The target is a Pvc16 N-terminal domain-containing protein from Pseudoxanthomonas, possibly just one domain of it.

Target sequence: MSSHEVIALVTDVLRGQLASALPPGTQVIVQAPSPDAPAREGLFVHLLRIALAKARRNEVMERRVGASTLLPPLELELDYLVAGLGGEALVELALLDATLQSVSERPMRLHETLGEGLSQPARWASLASGSLTVRWLLLDVPLEQMAGLWAASGIRQRAGLLVRAEVQWRAEPPSPAPVIGV

Starting binder, a 71-residue minibinder: GDDDDDFELEVDLNPPNLEELAENYSEFLDAIEEFDEESEDDGYDSVEVELMEEALAYMEERLENYQRASS

A model of the two together, with the target as the first chain:
């Protein structure tokens, strides 16, 4: 039985996109909070929240009547805390500026582009073509809420951005209909 | 039907303490069981279950981190 690692894939896509926007040698670190591990210098990406939404059966039935291979999309939200760590304050802010610019200039990743810059390309290669789309959003969070996020993360408070991935995933389609004219 | 009719599965991986993370984990396990029962006759159960199992792995990692931090 194959295992799909879509959450890990989307996280790697974000890491790669941010890494390509930074000077060579700048690390983008995907890390769970750990008070016992020293912070490394780089751009920290921390997954805070996973939310799943299932397509309703009535909507699925309408799509099946209209398309022989179309499966209902599964919708996924992933919320990430992004911050510069371990450097001088202006360097950390420059990392956030690069993040803001990258997410704003490339807010949507269609399936065909998801393979760019991955540390584990096999995750992308295992998915059916056209099955996954990712949209990045910058969340506007009040200072009080941001302070609470840092406190809960066990990391010293600093400037940060909240990035949401809105993910649409179509499961592997059923067996294709015979191809006409090929 | 509307969106608040369901079975939105939500996991907060960053709650303020270990007790709340453990509660989130327990609630998510219950939600997986209910989802699995609803999808027995549906062609989507293996993919949704795989995604939920991936999410569980992130929660288990976070539980380990909280336990390590609190010792």
């Amino acid at each position: 039985m194959s295992s799909h690692e879509v959450i890990a894939l989307v996280t790697d896509v974000l890491r790669g996109q941010l890494a390509s926007a930074l000077p060579p040698g700048t690390q983008v670190i995907v890390q769970a909070p750990s008070p016992d591990a020293p912070a490394r210098e780089g751009l920290f990406v921390h997954l805070l929240r996973i939310a799943l939404a299932k397509a309703r059966r009535n909507e699925v039935m309408e799509r099946r009547v209209g398309a022989s291979t179309l499966l209902p999309p599964l919708e996924l939200e992933l919320d990430y805390l992004v911050a510069g760590l371990g450097g001088e304050a202006l360097v950390e802010l420059a990392l956030l500026d690069a993040t803001l610019q990258s997410v704003s200039e490339r807010p949507m990743r269609l399936h065909e582009t998801l393979g760019e810059g991955l540390s584990q390309p096999a995750r992308w290669a295992s998915l059916a073509s056209g099955s996954l789309t990712v949209r990045w959003l910058l969340l506007d969070v009040p200072l009080e809420q941001m302070a609470g996020l840092w406190a809960a993360s066990g990391i010293r408070q600093r400037a940060g951005l909240l990035v949401r991935a809105e993910v649409q995933w179509r499961a592997e389609p059923p067996s294709p209909a015979p191809v006409i004219g090929v | 039907g509307d969106d608040d009719d369901d079975f939105e599965l939500e996991v907060d991986l960053n709650p303020p303490n270990l007790e709340e993370l453990a509660e989130n984990y327990s609630e998510f396990l219950d939600a997986i069981e209910e989802f699995d029962e609803e999808s027995e006759d549906d062609g989507y159960d293996s993919v949704e279950v795989e995604l939920m199992e991936e999410a569980l792995a992130y929660m288990e990692e976070r539980l380990e981190n909280y336990q390590r931090a609190s010792s």

The structures are computer models, and every effect on binding reported here comes from a calculated interface score, not an experiment.

## Design 1: D3H

The first design makes one edit to the starting binder, D3H, and predicted affinity hardly moves. The starting binder remains the best design so far. Residue 3 sits in the loop at the front of the binder, and neither D3 nor H3 holds a steady contact with the target. With nothing gained or lost there, a flat result is unsurprising.

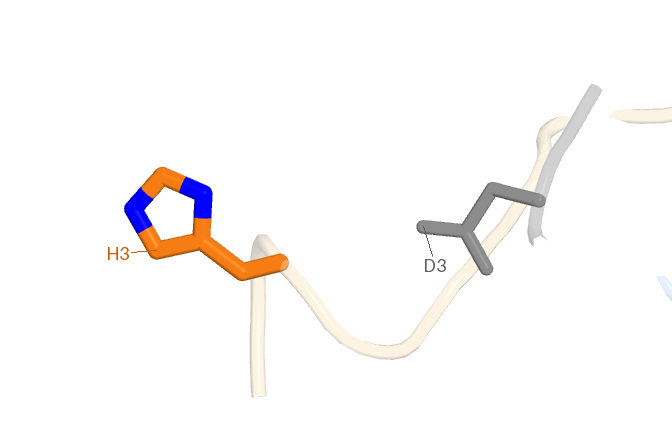
Close-up of D3H, old side chain gray and new one orange, with no target residue (blue in these views) close enough to be drawn. These views use one predicted model apiece and draw its polar contacts as dashes; a bond that most other predictions lack is treated as absent in the text.

## Design 2: F35E + E54I

Two edits go in together, F35E + E54I, and predicted affinity falls sharply. Neither is kept. F35, on helix 1, has no steady target contact. E54, on helix 2, does: it packs against the target's E5 and I7, and its side chain hydrogen-bonds to the backbone of V6, I7 and A8. The variant's model gives no pose we can trust. Isoleucine cannot make those side-chain hydrogen bonds, which probably hurts, but F35E may share the blame.

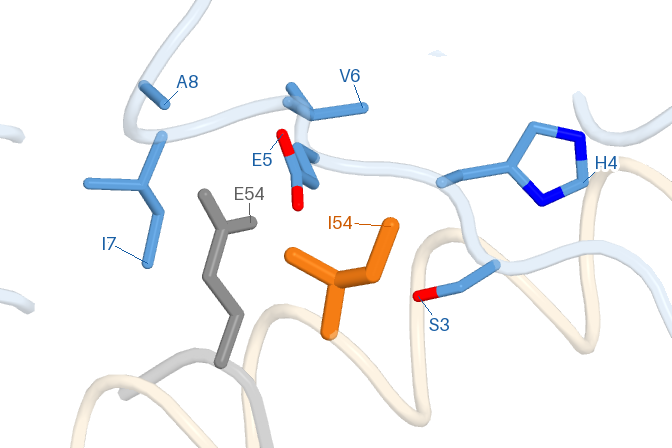
Close-up of E54I, the variant laid onto the earlier design's pose, with target residues S3, H4, E5, V6, I7 and A8.

## Design 3: R62N

Here there is a single edit, R62N, and a large fall in predicted affinity. The best design so far is unchanged. R62 lies towards the end of helix 2, resting on the target's A32 and P33 while its side chain hydrogen-bonds to the backbone of L47. With N62, no reliable pose emerges. Asparagine is shorter and uncharged, so it probably cannot replace the arginine's reach.

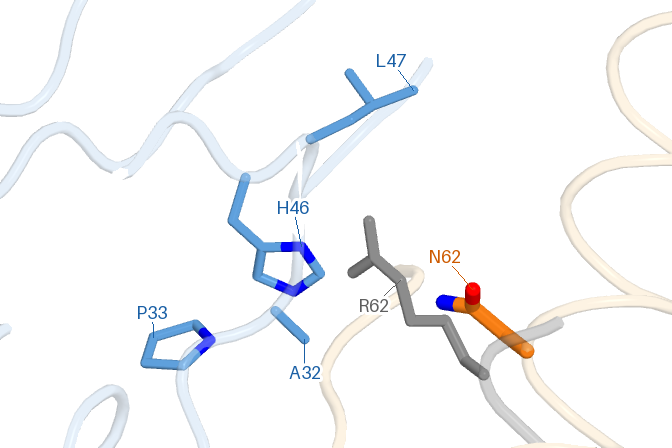
Close-up of R62N with target residues A32, P33, H46 and L47.

## Design 4: D3E + L51F + E54D

Three edits, D3E + L51F + E54D, send predicted affinity down by a large margin, and all three are dropped. D3 touches nothing steadily. L51, on helix 2, sits among the target's L52, L74 and W169, and E54 has the hydrogen bonds we met earlier. The new pose is too uncertain to read. Phenylalanine is bulkier than leucine, and aspartate is shorter than glutamate; either change could plausibly upset the fit, and this design cannot separate them.

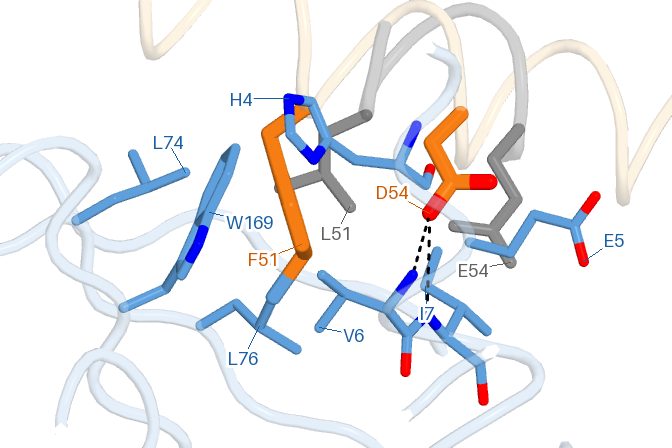
Close-up of L51F and E54D with target residues H4, E5, V6, I7, L74, L76 and W169.

## Design 5: R62Y + A69D

Next comes R62Y + A69D, and again predicted affinity drops a long way. The starting binder still leads. We know R62's role; A69, further along helix 2, rests against the target's P35. Neither new residue can be placed with confidence. Tyrosine lacks arginine's positive charge, and aspartate puts a negative charge beside a nonpolar proline. Both are plausible problems, but their shares are unknown.

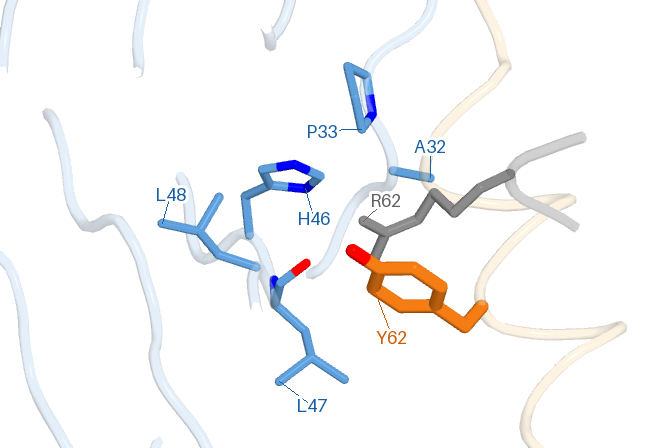
Close-up of R62Y, the variant laid onto the earlier design's pose, with target residues A32, P33, H46, L47 and L48.

## Design 6: E10V + V47N

With E10V + V47N, predicted affinity rises, and both edits carry forward. On strand 1, E10 packs against the target's R49 and A51 and forms a salt bridge with R49; V10 keeps only the packing on R49. On helix 2, V47 touches W169 and A171, while N47 keeps W169 alone. Elsewhere, R62 gains a hydrogen bond to H46. On paper more contact is lost than won, so the contacts don't explain the gain, and neither edit can claim it.

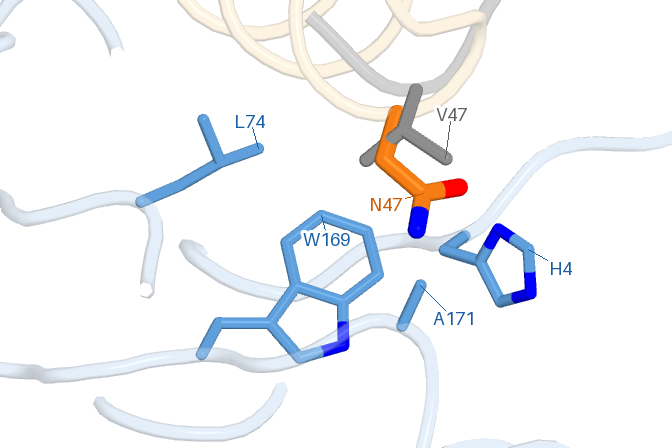
Close-up of V47N with target residues H4, L74, W169 and A171.

## Design 7: D5N + Y44F

Now we try D5N + Y44F on that new best, and predicted affinity comes out about even. The edits are not kept. D5, in the front loop, only grazes the target's R56, and so does N5. At the start of helix 2, neither Y44 nor F44 has a steady contact in this comparison. S39 gains a hydrogen bond to R56, and E48 a salt bridge with K54, yet these bring no clear predicted benefit.

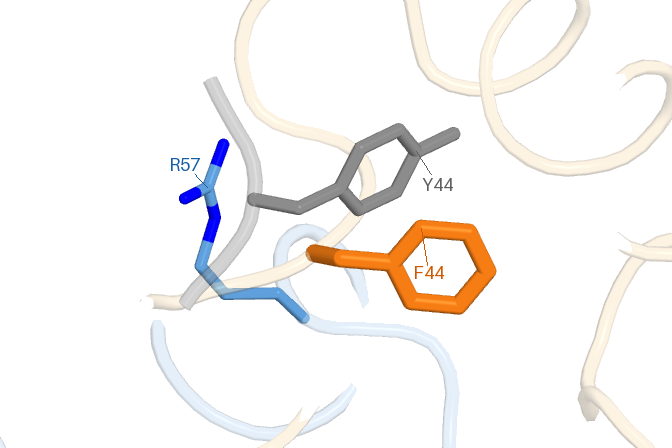
Close-up of Y44F with target residue R57.

## Design 8: D42G + G43P + E54T

The edits are D42G + G43P + E54T, and predicted affinity falls steeply. The best design so far stands. D42 and G43, where the loop runs into helix 2, have no steady target contacts. E54 still bonds to the backbone of V6, I7 and A8. The variant yields no dependable pose. Threonine is shorter than glutamate and has no charge, so it may not replace those contacts, though the other two edits could matter as well.

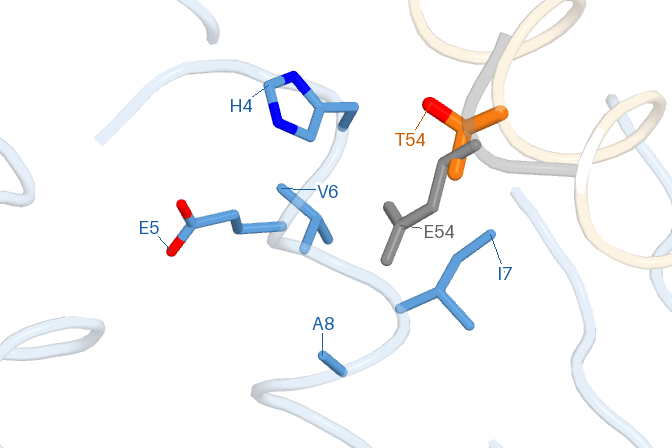
Close-up of E54T with target residues H4, E5, V6, I7 and A8.

## Design 9: L51R

One edit, L51R, and predicted affinity plunges; the edit is rejected. In the best design so far, L51 nestles against the target's V6, L52, L74, L76 and W169. With R51 the model finds no convincing pose. This edit stands alone, so the inference is fairly direct: a long, charged side chain is a poor match for such a largely nonpolar patch.

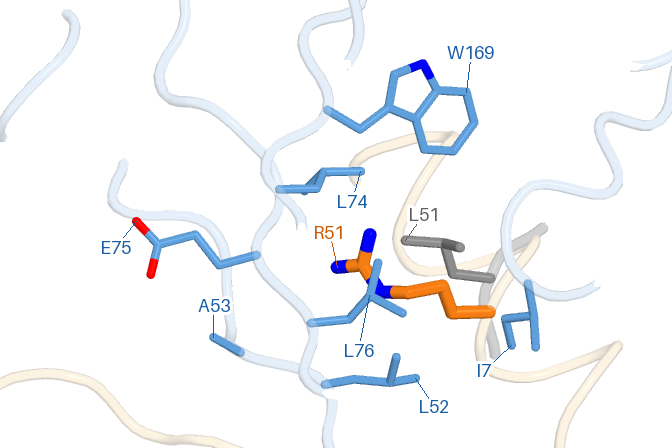
Close-up of L51R, the variant laid onto the earlier design's pose, with target residues I7, L52, A53, L74, E75, L76 and W169.

## Design 10: V11Y + L51V

V11Y + L51V lowers predicted affinity, and the design is set aside. V11, on strand 1, pairs backbone to backbone with the target's I50, and Y11 keeps that pairing. V51 still meets L74, L76 and W169 and picks up I7, but loses V6 and L52. Valine is smaller than leucine and may fill the patch less well. V11Y may contribute too.

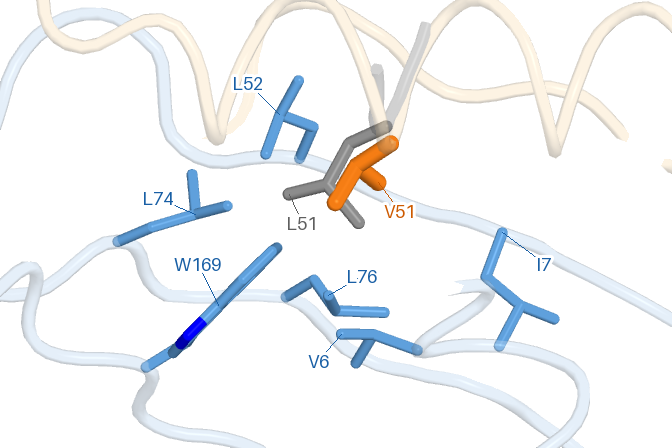
Close-up of L51V with target residues V6, I7, L52, L74, L76 and W169.

## Design 11: R62K

For R62K alone, predicted affinity falls, and arginine stays. R62 hydrogen-bonds to the target's H46 and to the backbone of L47. K62 has no steady target contact. Lysine keeps the positive charge, so charge by itself does not seem to be enough here; the lost hydrogen bonds are the likelier reason.

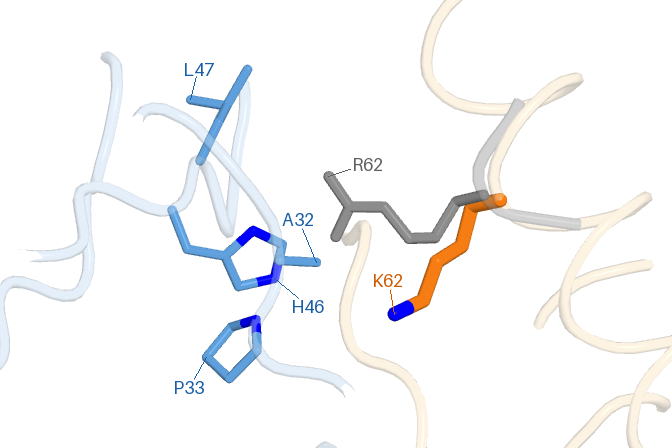
Close-up of R62K with target residues A32, P33, H46 and L47.

## Design 12: D3E + L9E + P16G

Under D3E + L9E + P16G, predicted affinity falls heavily, and none of the edits survives. D3 is free of steady contact, and P16, in a loop, just brushes A152. L9, on strand 1, is busier: its backbone pairs with the target's L52, and it packs against that same leucine. The new pose is not trustworthy. A charged glutamate beside L52 is the plainest suspect, but not an isolated one.

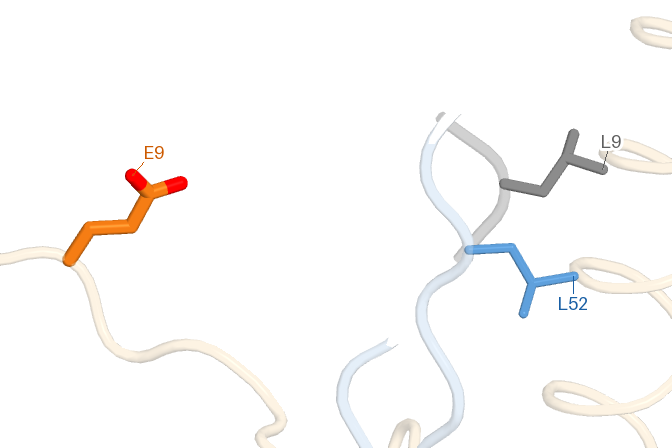
Close-up of L9E, the variant laid onto the earlier design's pose, with target residue L52.

## Design 13: A55I

A55I is a lone edit, and it makes predicted affinity rise, so I55 joins the best design so far. On helix 2, both A55 and I55 pack against the target's I50. Around them, D6 gains a backbone pairing with K54 and E48 a salt bridge with R57, while L51 trades V6 and W169 for I7, and N14 loses its bond to the backbone of L149. The likely reason is size: isoleucine offers I50 more nonpolar surface.

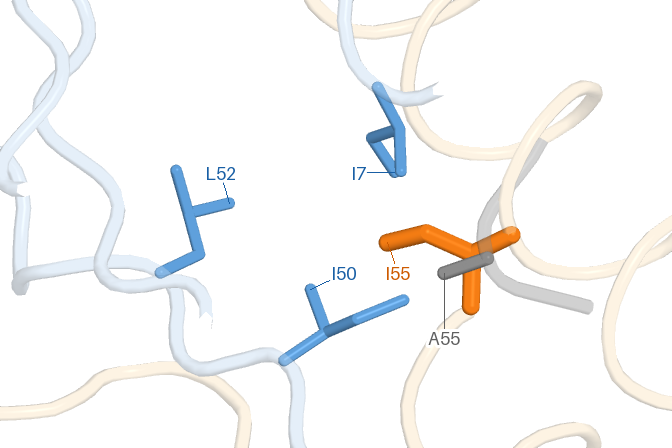
Close-up of A55I with target residues I7, I50 and L52.

## Design 14: D2V + S46Q + E48V

Taken together, D2V + S46Q + E48V push predicted affinity up, and all three carry forward. Residues 2 and 46 have no steady target contact before or after. On helix 2, E48 gives up its salt bridge with the target's R57; V48 packs against K54 and L74. F7 takes over the backbone pairing with K54 from D6. Nonpolar valine should suit L74, but the credit remains shared.

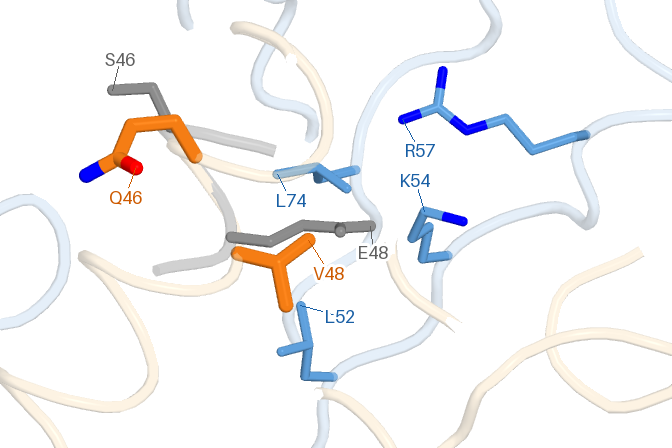
Close-up of E48V and S46Q with target residues L52, K54, R57 and L74.

## Design 15: Y44W

Y44W, on its own, makes predicted affinity fall, so tyrosine stays. In the best design so far, Y44 has become well connected: it packs on the target's K54, R57, L71, L74 and A171 and hydrogen-bonds to the backbone of P72. W44 keeps L71 and L74 and adds P72 and P73, but loses the hydrogen bond. Tryptophan is aromatic too, but it is larger and lacks tyrosine's hydroxyl, which may be what counts.

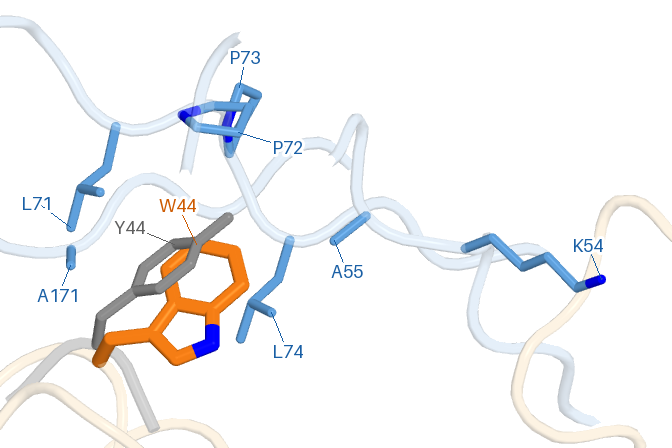
Close-up of Y44W with target residues K54, A55, L71, P72, P73, L74 and A171.

## Design 16: D5N + F7N + Y44W

Y44W returns in D5N + F7N + Y44W, and predicted affinity falls; the best design so far holds. D5's backbone hydrogen bond to the target's R56 disappears with N5. N7 keeps F7's backbone pairing with K54. W44 now has no steady contact at all. Since Y44W lowers the prediction alone, it probably contributes here, but the other two edits' effects stay unknown.

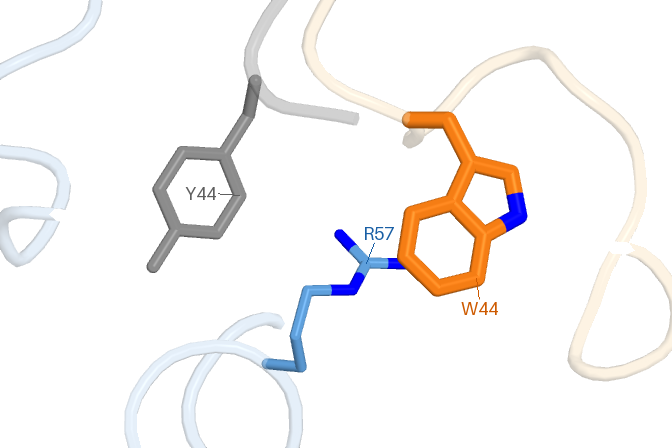
Close-up of Y44W, the old binder laid onto the new pose, with target residue R57.

## Design 17: N47H

N47H leaves predicted affinity about where it was, and asparagine is retained. N47 packs against the target's W169; H47 does the same and adds A171. Histidine brings an aromatic ring, yet the extra contact earns no clear predicted gain. This spot seems fairly tolerant.

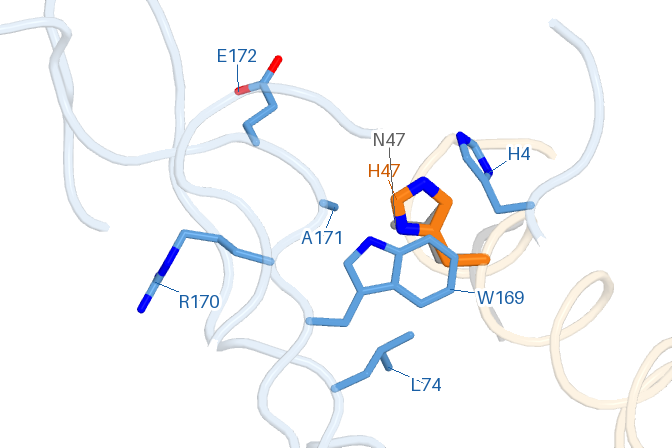
Close-up of N47H with target residues H4, L74, W169, R170, A171 and E172.

## Design 18: D5Y + V11F + P16L

D5Y + V11F + P16L brings a large fall in predicted affinity, and the edits are discarded. Yet Y5 packs on the target's A53, K54, A55 and E75 and hydrogen-bonds to E75, L16 packs on A152, and F11 keeps the backbone pairing with I50. On the other side, L9 loses its packing on L52, and Y44 its bond to P72. The contacts don't account for so large a drop.

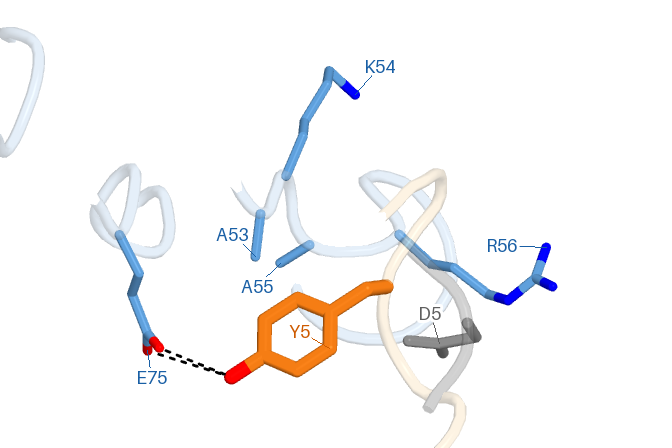
Close-up of D5Y, the old binder laid onto the new pose, with target residues A53, K54, A55, R56 and E75.

## What this target wants from a binder

The overall best is design 14, which carries D2V, E10V, S46Q, V47N, E48V and A55I. Its predicted affinity is far above the starting binder's.

Final binder: GVDDDDFELVVDLNPPNLEELAENYSEFLDAIEEFDEESEDDGYDQNVVELMEEILAYMEERLENYQRASS

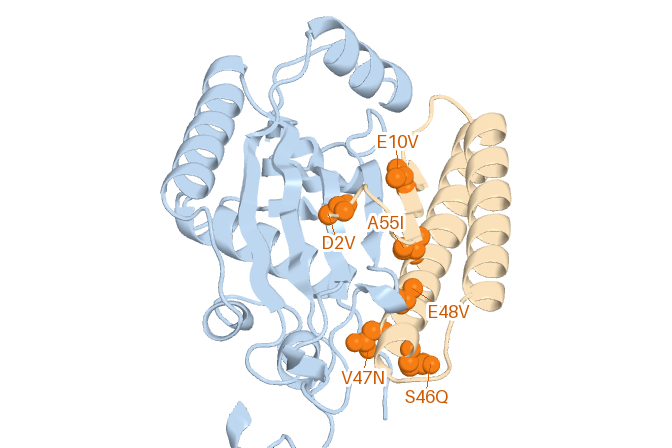
The whole final complex, target pale blue and binder pale orange, with the side chains that differ from the start as orange spheres.

The predictions favor two cooperating surfaces. Strand 1 pairs its backbone with the target's L48-to-K54 stretch through F7, L9, V11 and neighboring L13. Keep L9 nonpolar; glutamate there came with a large predicted loss, though in company. Larger aromatics at 11 also appeared only in designs that fell.

Helix 2 supplies most of the side chains. Position 51 wants a nonpolar one, with leucine the best seen: arginine alone is strongly disfavored, while valine and phenylalanine fell in mixed designs. Position 55 favors isoleucine over alanine against I50. Position 62 wants arginine, since asparagine and even lysine lose ground alone. Position 44 favors tyrosine over tryptophan.

Keep glutamate at 54, where it bonds to the backbone of V6, I7 and A8. Isoleucine, aspartate and threonine all came with large predicted falls, though never tested alone. Valine at 10 and 48 and asparagine at 47 belong to improved combinations, so their separate worth is open.

Above all, avoid placing charge in the nonpolar patch around L74 and W169, and don't judge a design by its number of contacts alone.